Scientist: The target is a DUF192 domain-containing protein from Alcaligenaceae: MGGHPVQAEYAATPEALREGLMHRTALAADAGMLFELGEPDIHCFWMKNTLIPLSIAFIGRDGRIVDIQDMQPRSLEPHCPTAPATQALEMNQGWFARAGVRAGDRVTR

The starting binder is a nanobody: QLQLVESGGGLVQAGGSMRLSCAASRNIDGYNMGWHRQAPGKQRELVAKIVLEKIIYADSVKGRFTISRDNTKNTVYLQMNSLKVEDTAVYYCAASRDLPIDYYWGQGTQVTVSS

Folding the sequences together gives this model.
Amino acid sequence: MGGHPVQAEYAATPEALREGLMHRTALAADAGMLFELGEPDIHCFWMKNTLIPLSIAFIGRDGRIVDIQDMQPRSLEPHCPTAPATQALEMNQGWFARAGVRAGDRVTR
Amino acid sequence: QLQLVESGGGLVQAGGSMRLSCAASRNIDGYNMGWHRQAPGKQRELVAKIVLEKIIYADSVKGRFTISRDNTKNTVYLQMNSLKVEDTAVYYCAASRDLPIDYYWGQGTQVTVSS
Repeated sequence: MGGHPVQAEYAATPEALREGLMHRTALAADAGMLFELGEPDIHCFWMKNTLIPLSIAFIGRDGRIVDIQDMQPRSLEPHCPTAPATQALEMNQGWFARAGVRAGDRVTR
Repeated sequence: QLQLVESGGGLVQAGGSMRLSCAASRNIDGYNMGWHRQAPGKQRELVAKIVLEKIIYADSVKGRFTISRDNTKNTVYLQMNSLKVEDTAVYYCAASRDLPIDYYWGQGTQVTVSS
């Protein structure tokens, strides 16, 4: 991720996608979760049952970040990408800013 | 199970208009409704989507296509104006809810724009 290593759990099954980072009380500084969303679409996320503040980066079909949003714990406010995304990466809130990662950056595995 | 059935497709000359309908088998309140299309040899792409109260269009159709919904009829529409040959595709209605895995797709309706 922009030259910064990330230790991301991978969510691709229906169960993993539904669970996400719910109920976690902490997340290591460079740990996160990469969601495989499949179809390019406006996939909205919320923080229902999520206890820690996160940031989400929506990633388009071309592997570039569409946008990055901060999300508040336990909020039902939906967070939707501004353009279709095929993946999303959740990290501790502020991680992308500290890493200098912004919209347009390419994400590599 | 939510079933979606598209109708209204067919042949139209470039510059013409066409209205697609998507009838749902049950109440669509709470669903994010959208239209996707797949042209021959291409990947399926989002055309228009109603996300909560916001409407999003692909750049290629902005100003020409209008998505709308009528929850009393459980129907979503796509009004397509100023059609171009490039708009030729199978158009699919899609519905989603809460999580990315809760997707429902229609069977598709063919739209063919002749020059």

What is the site like?

Colleague: It spans the target's helical Leu17 and Arg18 and its loop residues Leu37, Glu39 through Trp46, Lys48, Arg61, Pro78 and Cys80, mixing hydrophobic and charged side chains. Numbering runs sequentially along each chain, without an antibody scheme. All structures and binding changes here are computed, and none is confirmed by measurement.

Scientist: The starting nanobody is our template. Are isoleucine in place of Asp98, asparagine in place of Asp102 and isoleucine in place of Tyr103, all in its CDR3 loop, likely to make it stickier?

Colleague: No, likely less sticky. Neither the template nor this design can be placed reliably on the target, so there are no contacts to explain why.

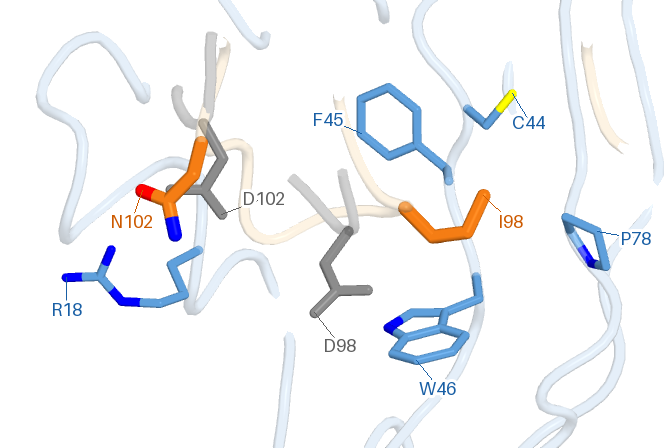
Isoleucine in place of Asp98 and asparagine in place of Asp102, with old side chains gray, new ones orange, and target residues, including Arg18 and Trp46, blue. Each close-up shows one of several predicted models, with close polar atoms joined by dashes; only those that persist from model to model count as bonds in the text.

Scientist: Any binding penalty from tyrosine in place of Asn32 in CDR1, glycine in place of Glu53 in CDR2 and serine in place of Tyr103?

Colleague: None is predicted, and no real bonus either. With all three loops edited, the placement remains uncertain, and the template stays.

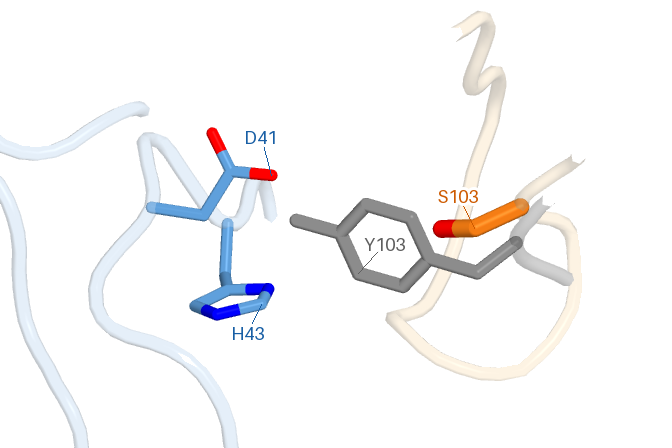
Serine in place of Tyr103, with target Asp41 and His43.

Scientist: If the template acquires leucine in place of Ile56 in CDR2, plus arginine in place of Ile101 and phenylalanine in place of Tyr103 in CDR3, which way does binding move?

Colleague: Downward, most likely. CDR3 gains a positive charge, but what that charge faces is unclear.

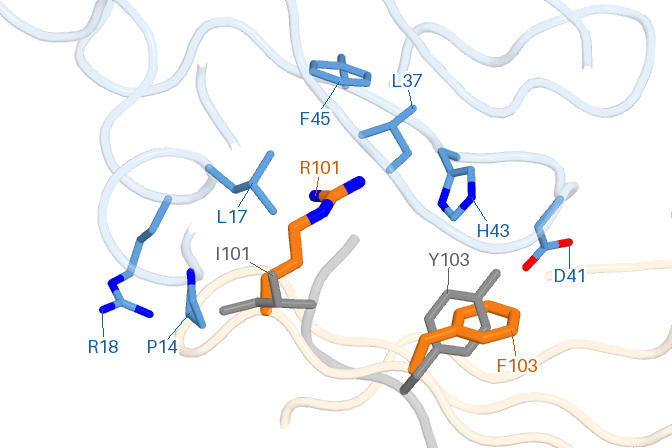
Arginine in place of Ile101 and phenylalanine in place of Tyr103, with target Leu17, Arg18 and Asp41.

Scientist: Would valine in place of Met33 in CDR1, arginine in place of Lys54 in CDR2 and serine in place of Tyr103 make it stickier?

Colleague: No, the predicted grip is weaker. The binding geometry is unresolved, and no single edit can be blamed.

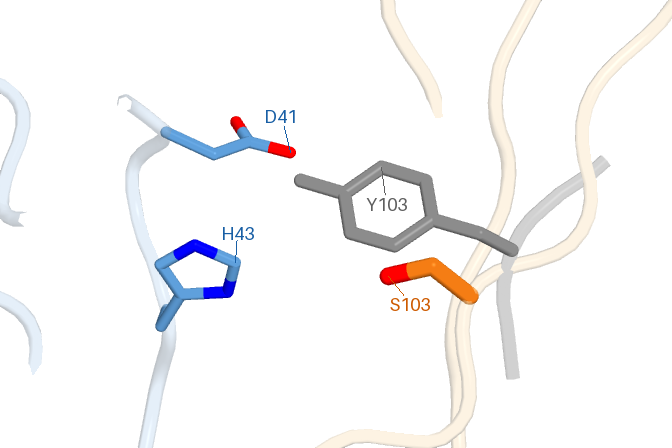
Serine in place of Tyr103, shown with the target's Asp41 and His43.

Scientist: Is there a cost to glutamate in place of Asn32, again with serine in place of Tyr103?

Colleague: Yes, a predicted penalty. The design adds a negative charge and loses an aromatic ring, with no dependable contacts to say which matters.

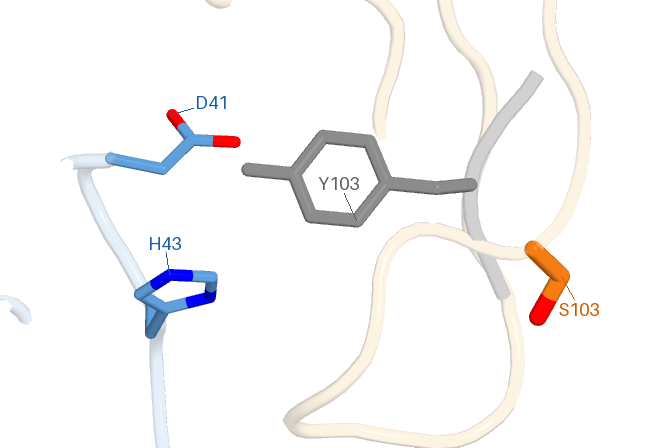
Target Asp41 and His43, with serine in place of the binder's Tyr103.

Scientist: Suppose the template takes leucine in place of Ile101 and phenylalanine in place of Tyr103. Where does binding go?

Colleague: Most likely down, although these edits only move a branch and remove a hydroxyl. The structure is too uncertain to supply a reason.

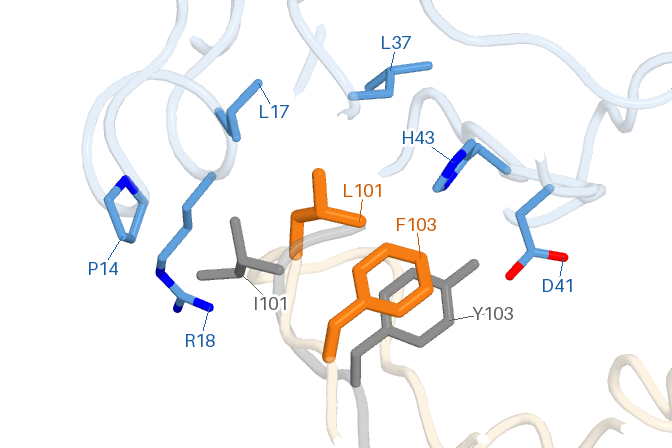
Leucine in place of Ile101 and phenylalanine in place of Tyr103, with target Leu17, Leu37 and His43.

Scientist: Are valine in place of Ile101 and arginine in place of Tyr103 likely to tighten the hold?

Colleague: No, it is likely about unchanged. A smaller side chain and an added positive charge still leave the nanobody without a clear position.

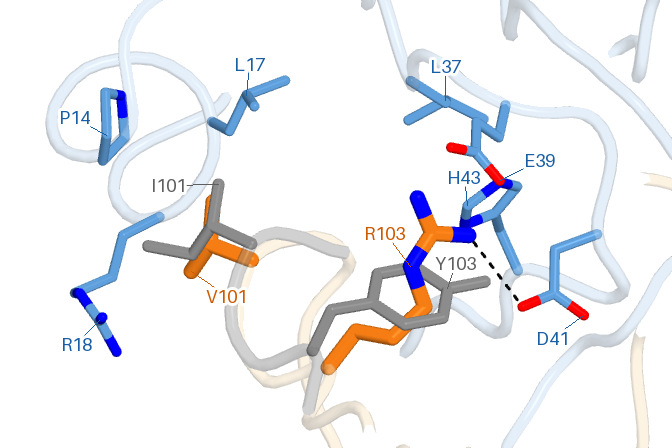
Valine in place of Ile101 and arginine in place of Tyr103, with target Leu17, Glu39 and Asp41.

Scientist: Any penalty from tyrosine in place of Lys49 in CDR2, with isoleucine in place of Asp98 and glutamine in place of Leu99 in CDR3?

Colleague: Yes, computed binding weakens. Two charges disappear and a hydrophobic position turns polar, but their partners on the target cannot be assigned.

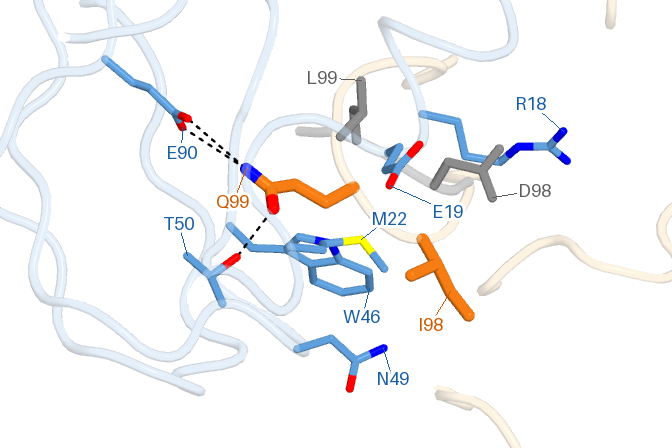
Isoleucine in place of Asp98 and glutamine in place of Leu99, with target Arg18 and Trp46 and the old binder overlaid on the new pose.

Scientist: Which direction would binding take with leucine in place of Asp98, tyrosine in place of Leu99 and glutamine in place of Ile101?

Colleague: It probably stays flat. Redistributing CDR3's hydrophobic side chains this way yields no convincing fit.

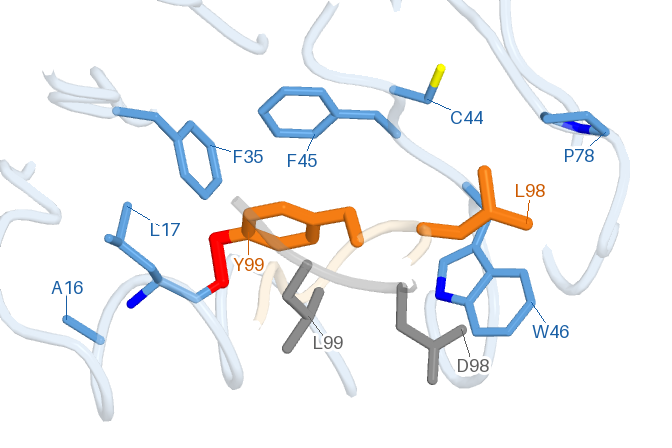
Leucine in place of Asp98 and tyrosine in place of Leu99, with target Phe45 and Trp46.

Scientist: Might glutamate in place of Asn32, glutamate in place of Leu99 and alanine in place of CDR3's Pro100 make it stickier?

Colleague: No, likely less sticky, so the starting sequence remains the template. Removing proline may loosen the loop, but no trustworthy structure supports that guess.

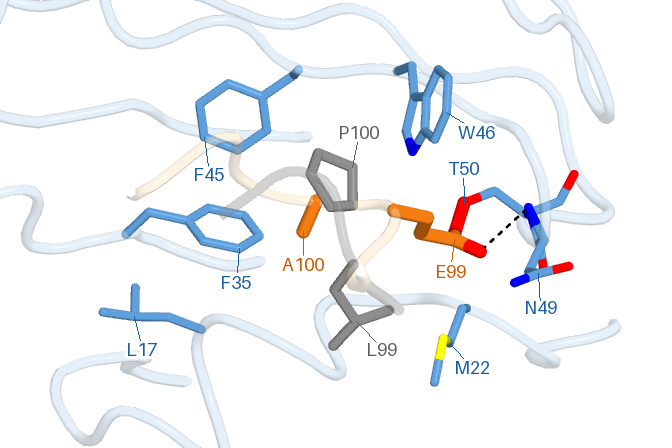
Glutamate in place of Leu99 and alanine in place of Pro100, with target Phe45 and Trp46 and the old binder overlaid on the new pose.

Scientist: Any binding cost from glutamate in place of Arg97, glutamate in place of Asp98 and tyrosine in place of Asp102, all in CDR3?

Colleague: None; it's a large predicted bonus, and this design becomes the template. The nanobody now has a well-defined position. Its Glu98 rests against target Arg18 and forms a salt bridge with target Lys48. Its Glu97 only grazes target Trp46, as its Tyr102 does target Asp41.

Removing the binder's Asp102 may relieve repulsion from target Asp41, while reversing the charge at 97 may suit the basic residues nearby. The edits arrive together, so none earns sole credit.

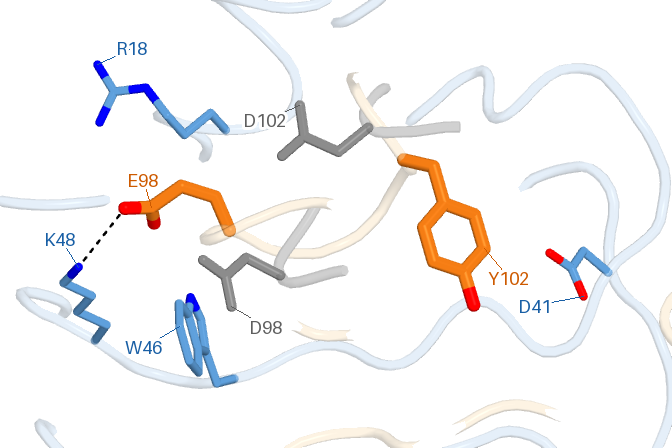
Glutamate in place of Asp98 and tyrosine in place of Asp102, with target Arg18, Asp41, Trp46 and Lys48.

Scientist: Imagine this template with valine in place of Lys54, phenylalanine in place of Pro100 and asparagine in place of Tyr102. What do the old residues touch, and where does binding move?

Colleague: Lys54 lies against target Pro78 and Cys80. Pro100 nestles among target Leu17, Leu37 and Phe45, with a backbone hydrogen bond to target His43, and Tyr102 brushes target Asp41. Binding most likely falls steeply, so the template stays. The defined placement is lost. Perhaps phenylalanine is too bulky for the space that compact, rigid proline fills, though the other edits could contribute.

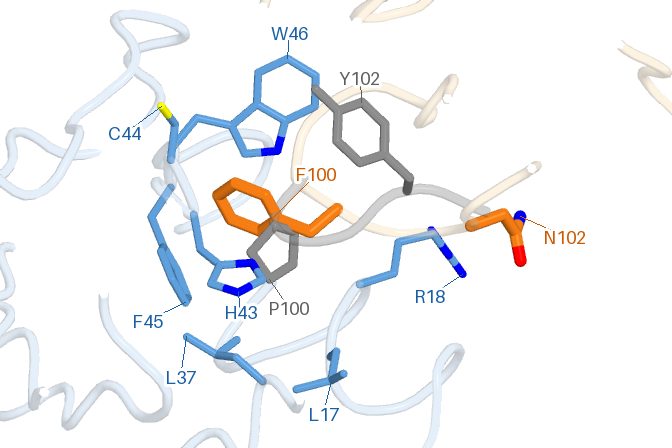
Phenylalanine in place of Pro100 and asparagine in place of Tyr102, overlaid on the earlier pose, with target Leu17, Leu37 and Phe45.

Scientist: Are tyrosine in place of Val51, arginine in place of Glu98 and isoleucine in place of Leu99 likely to make it stickier?

Colleague: Val51, in CDR2, contacts target Cys44 and Pro78. Glu98 meets target Arg18 and Lys48, and Leu99 lies along target Cys44, Phe45 and Trp46. The design is likely far less sticky and is dropped. No reliable contacts remain. Arginine plausibly turns a salt bridge into repulsion, while a larger ring at 51 and different branching at 99 may spoil the hydrophobic fit.

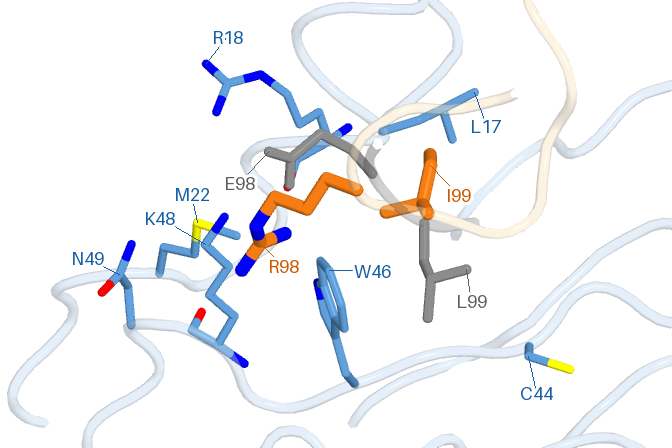
Arginine in place of Glu98 and isoleucine in place of Leu99, overlaid on the earlier pose, with target Arg18, Trp46 and Lys48.

Scientist: Any penalty from valine in place of Met33 and glycine in place of Leu52?

Colleague: Met33 has no consistent contact with the target, while Leu52, in CDR2, leans on target Trp46 and Pro78. The prediction is a bonus, and both edits join the template. Neither new residue keeps hold of the target, so contacts don't explain the gain. Glycine might let CDR2 settle differently, or valine might alter the nanobody's internal packing.

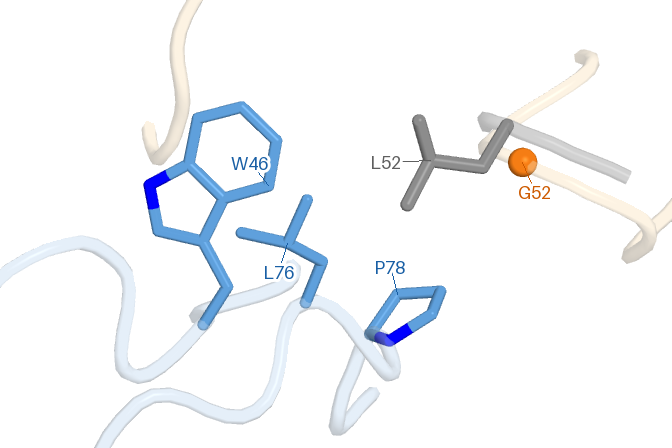
Glycine in place of Leu52, with target Trp46, Leu76 and Pro78.

Scientist: If that template acquires arginine in place of Lys54, aspartate in place of Glu98 and aspartate in place of Tyr102, which way does binding go?

Colleague: Lys54 still meets target Pro78 and Cys80, Glu98 engages target Arg18 and Lys48, and Tyr102 skims target Asp41. Predicted binding drops sharply, and the template is kept.

Arg54 retains only target Cys80, and Asp98 shifts the salt bridge to target Arg18. Asp102 puts a negative charge beside target Asp41, and the binder's framework Gln43 loses target Pro40. Repulsion between the aspartates is a plausible cause, consistent with the earlier predicted gain when tyrosine replaces Asp102, but the lost packing may also matter.

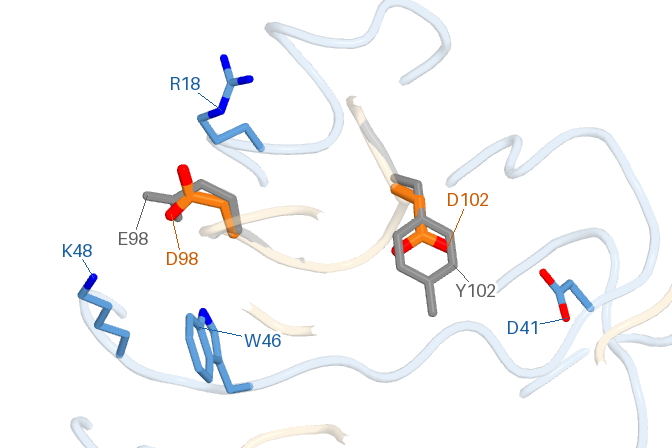
Aspartate in place of both Glu98 and Tyr102, with target Arg18, Asp41 and Lys48.

Scientist: Would aspartate in place of Glu98, valine in place of Ile101 and serine in place of Tyr103 make the template stickier?

Colleague: Glu98 has those same partners, and Ile101 touches target Pro14 and Leu17. Tyr103 rests on target Pro14 and hydrogen-bonds to the target backbone there and at Arg18. Yes, the design is likely stickier, and all three edits carry forward.

Asp98 keeps the bridge to target Lys48 and lies against target Arg18 and Trp46. Val101 retains target Leu17, while Ser103 and the backbone of Tyr102 hydrogen-bond to target Arg18. The binder's His36 loses its contact and hydrogen bond with target Asp41. Smaller side chains may let CDR3 fit better around target Arg18. Both Asp98 and Ser103 also appear in designs predicted to weaken, so their company seems to matter.

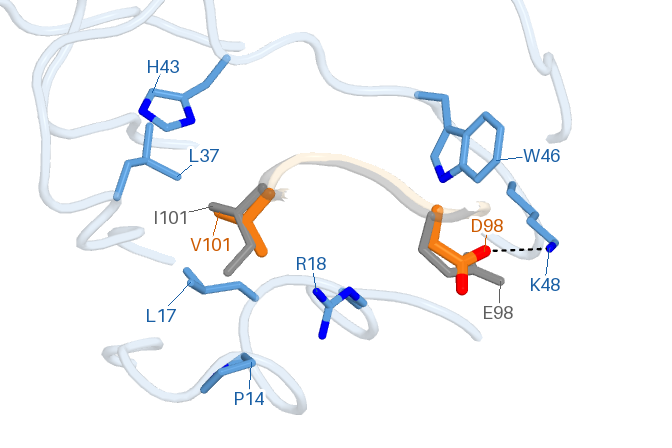
Aspartate in place of Glu98 and valine in place of Ile101, with target Leu17, Arg18, Trp46 and Lys48.

Scientist: Which design is best overall?

Colleague: That one, with a confidently modelled interface and predicted binding far better than at the start: QLQLVESGGGLVQAGGSMRLSCAASRNIDGYNVGWHRQAPGKQRELVAKIVGEKIIYADSVKGRFTISRDNTKNTVYLQMNSLKVEDTAVYYCAASEDLPVYSYWGQGTQVTVSS

It carries Val33, Gly52, Glu97, Val101, Tyr102 and Ser103, with position 98 back at its original aspartate.

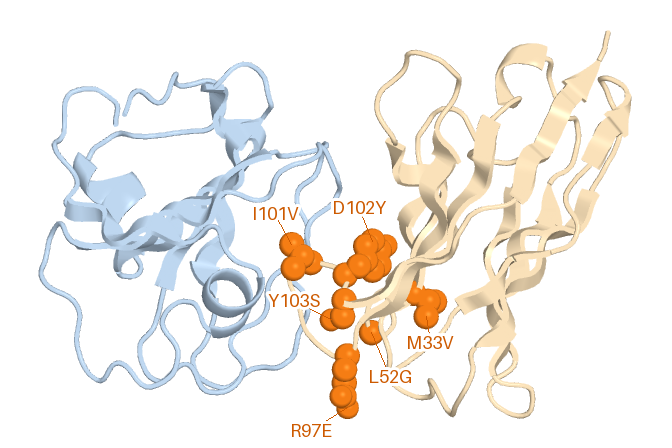
The whole final complex, with the target pale blue, the binder pale orange and side chains that differ from the start as orange spheres.

Scientist: So what does this target want from a binder?

Colleague: The predictions favor a compact hydrophobic stretch in CDR3: Leu99 along target Cys44, Phe45 and Trp46, Pro100 against target Leu17, Leu37 and Phe45, and Val101 on target Leu17. Around it they favor an acidic residue at 98 for target Lys48, an uncharged one at 102, and hydrogen bonds from 102 and 103 to target Arg18.

In the modelled CDR2, Val51, Lys54 and Ile56 together lay nonpolar surface over target Ile42, Cys44, Pro78 and Cys80, while Lys49 pairs with target Asp41. The framework adds Gln43 at target Pro40 and Arg61, Arg44 at target Glu39, and Leu46 at target Ile42, though no edit tests those three.

The predictions argue against positive charge at binder position 98, negative charge at 102, and bulky rings at 51 or 100, and they favor keeping Lys54. Each caution is an inference from edits made in combination.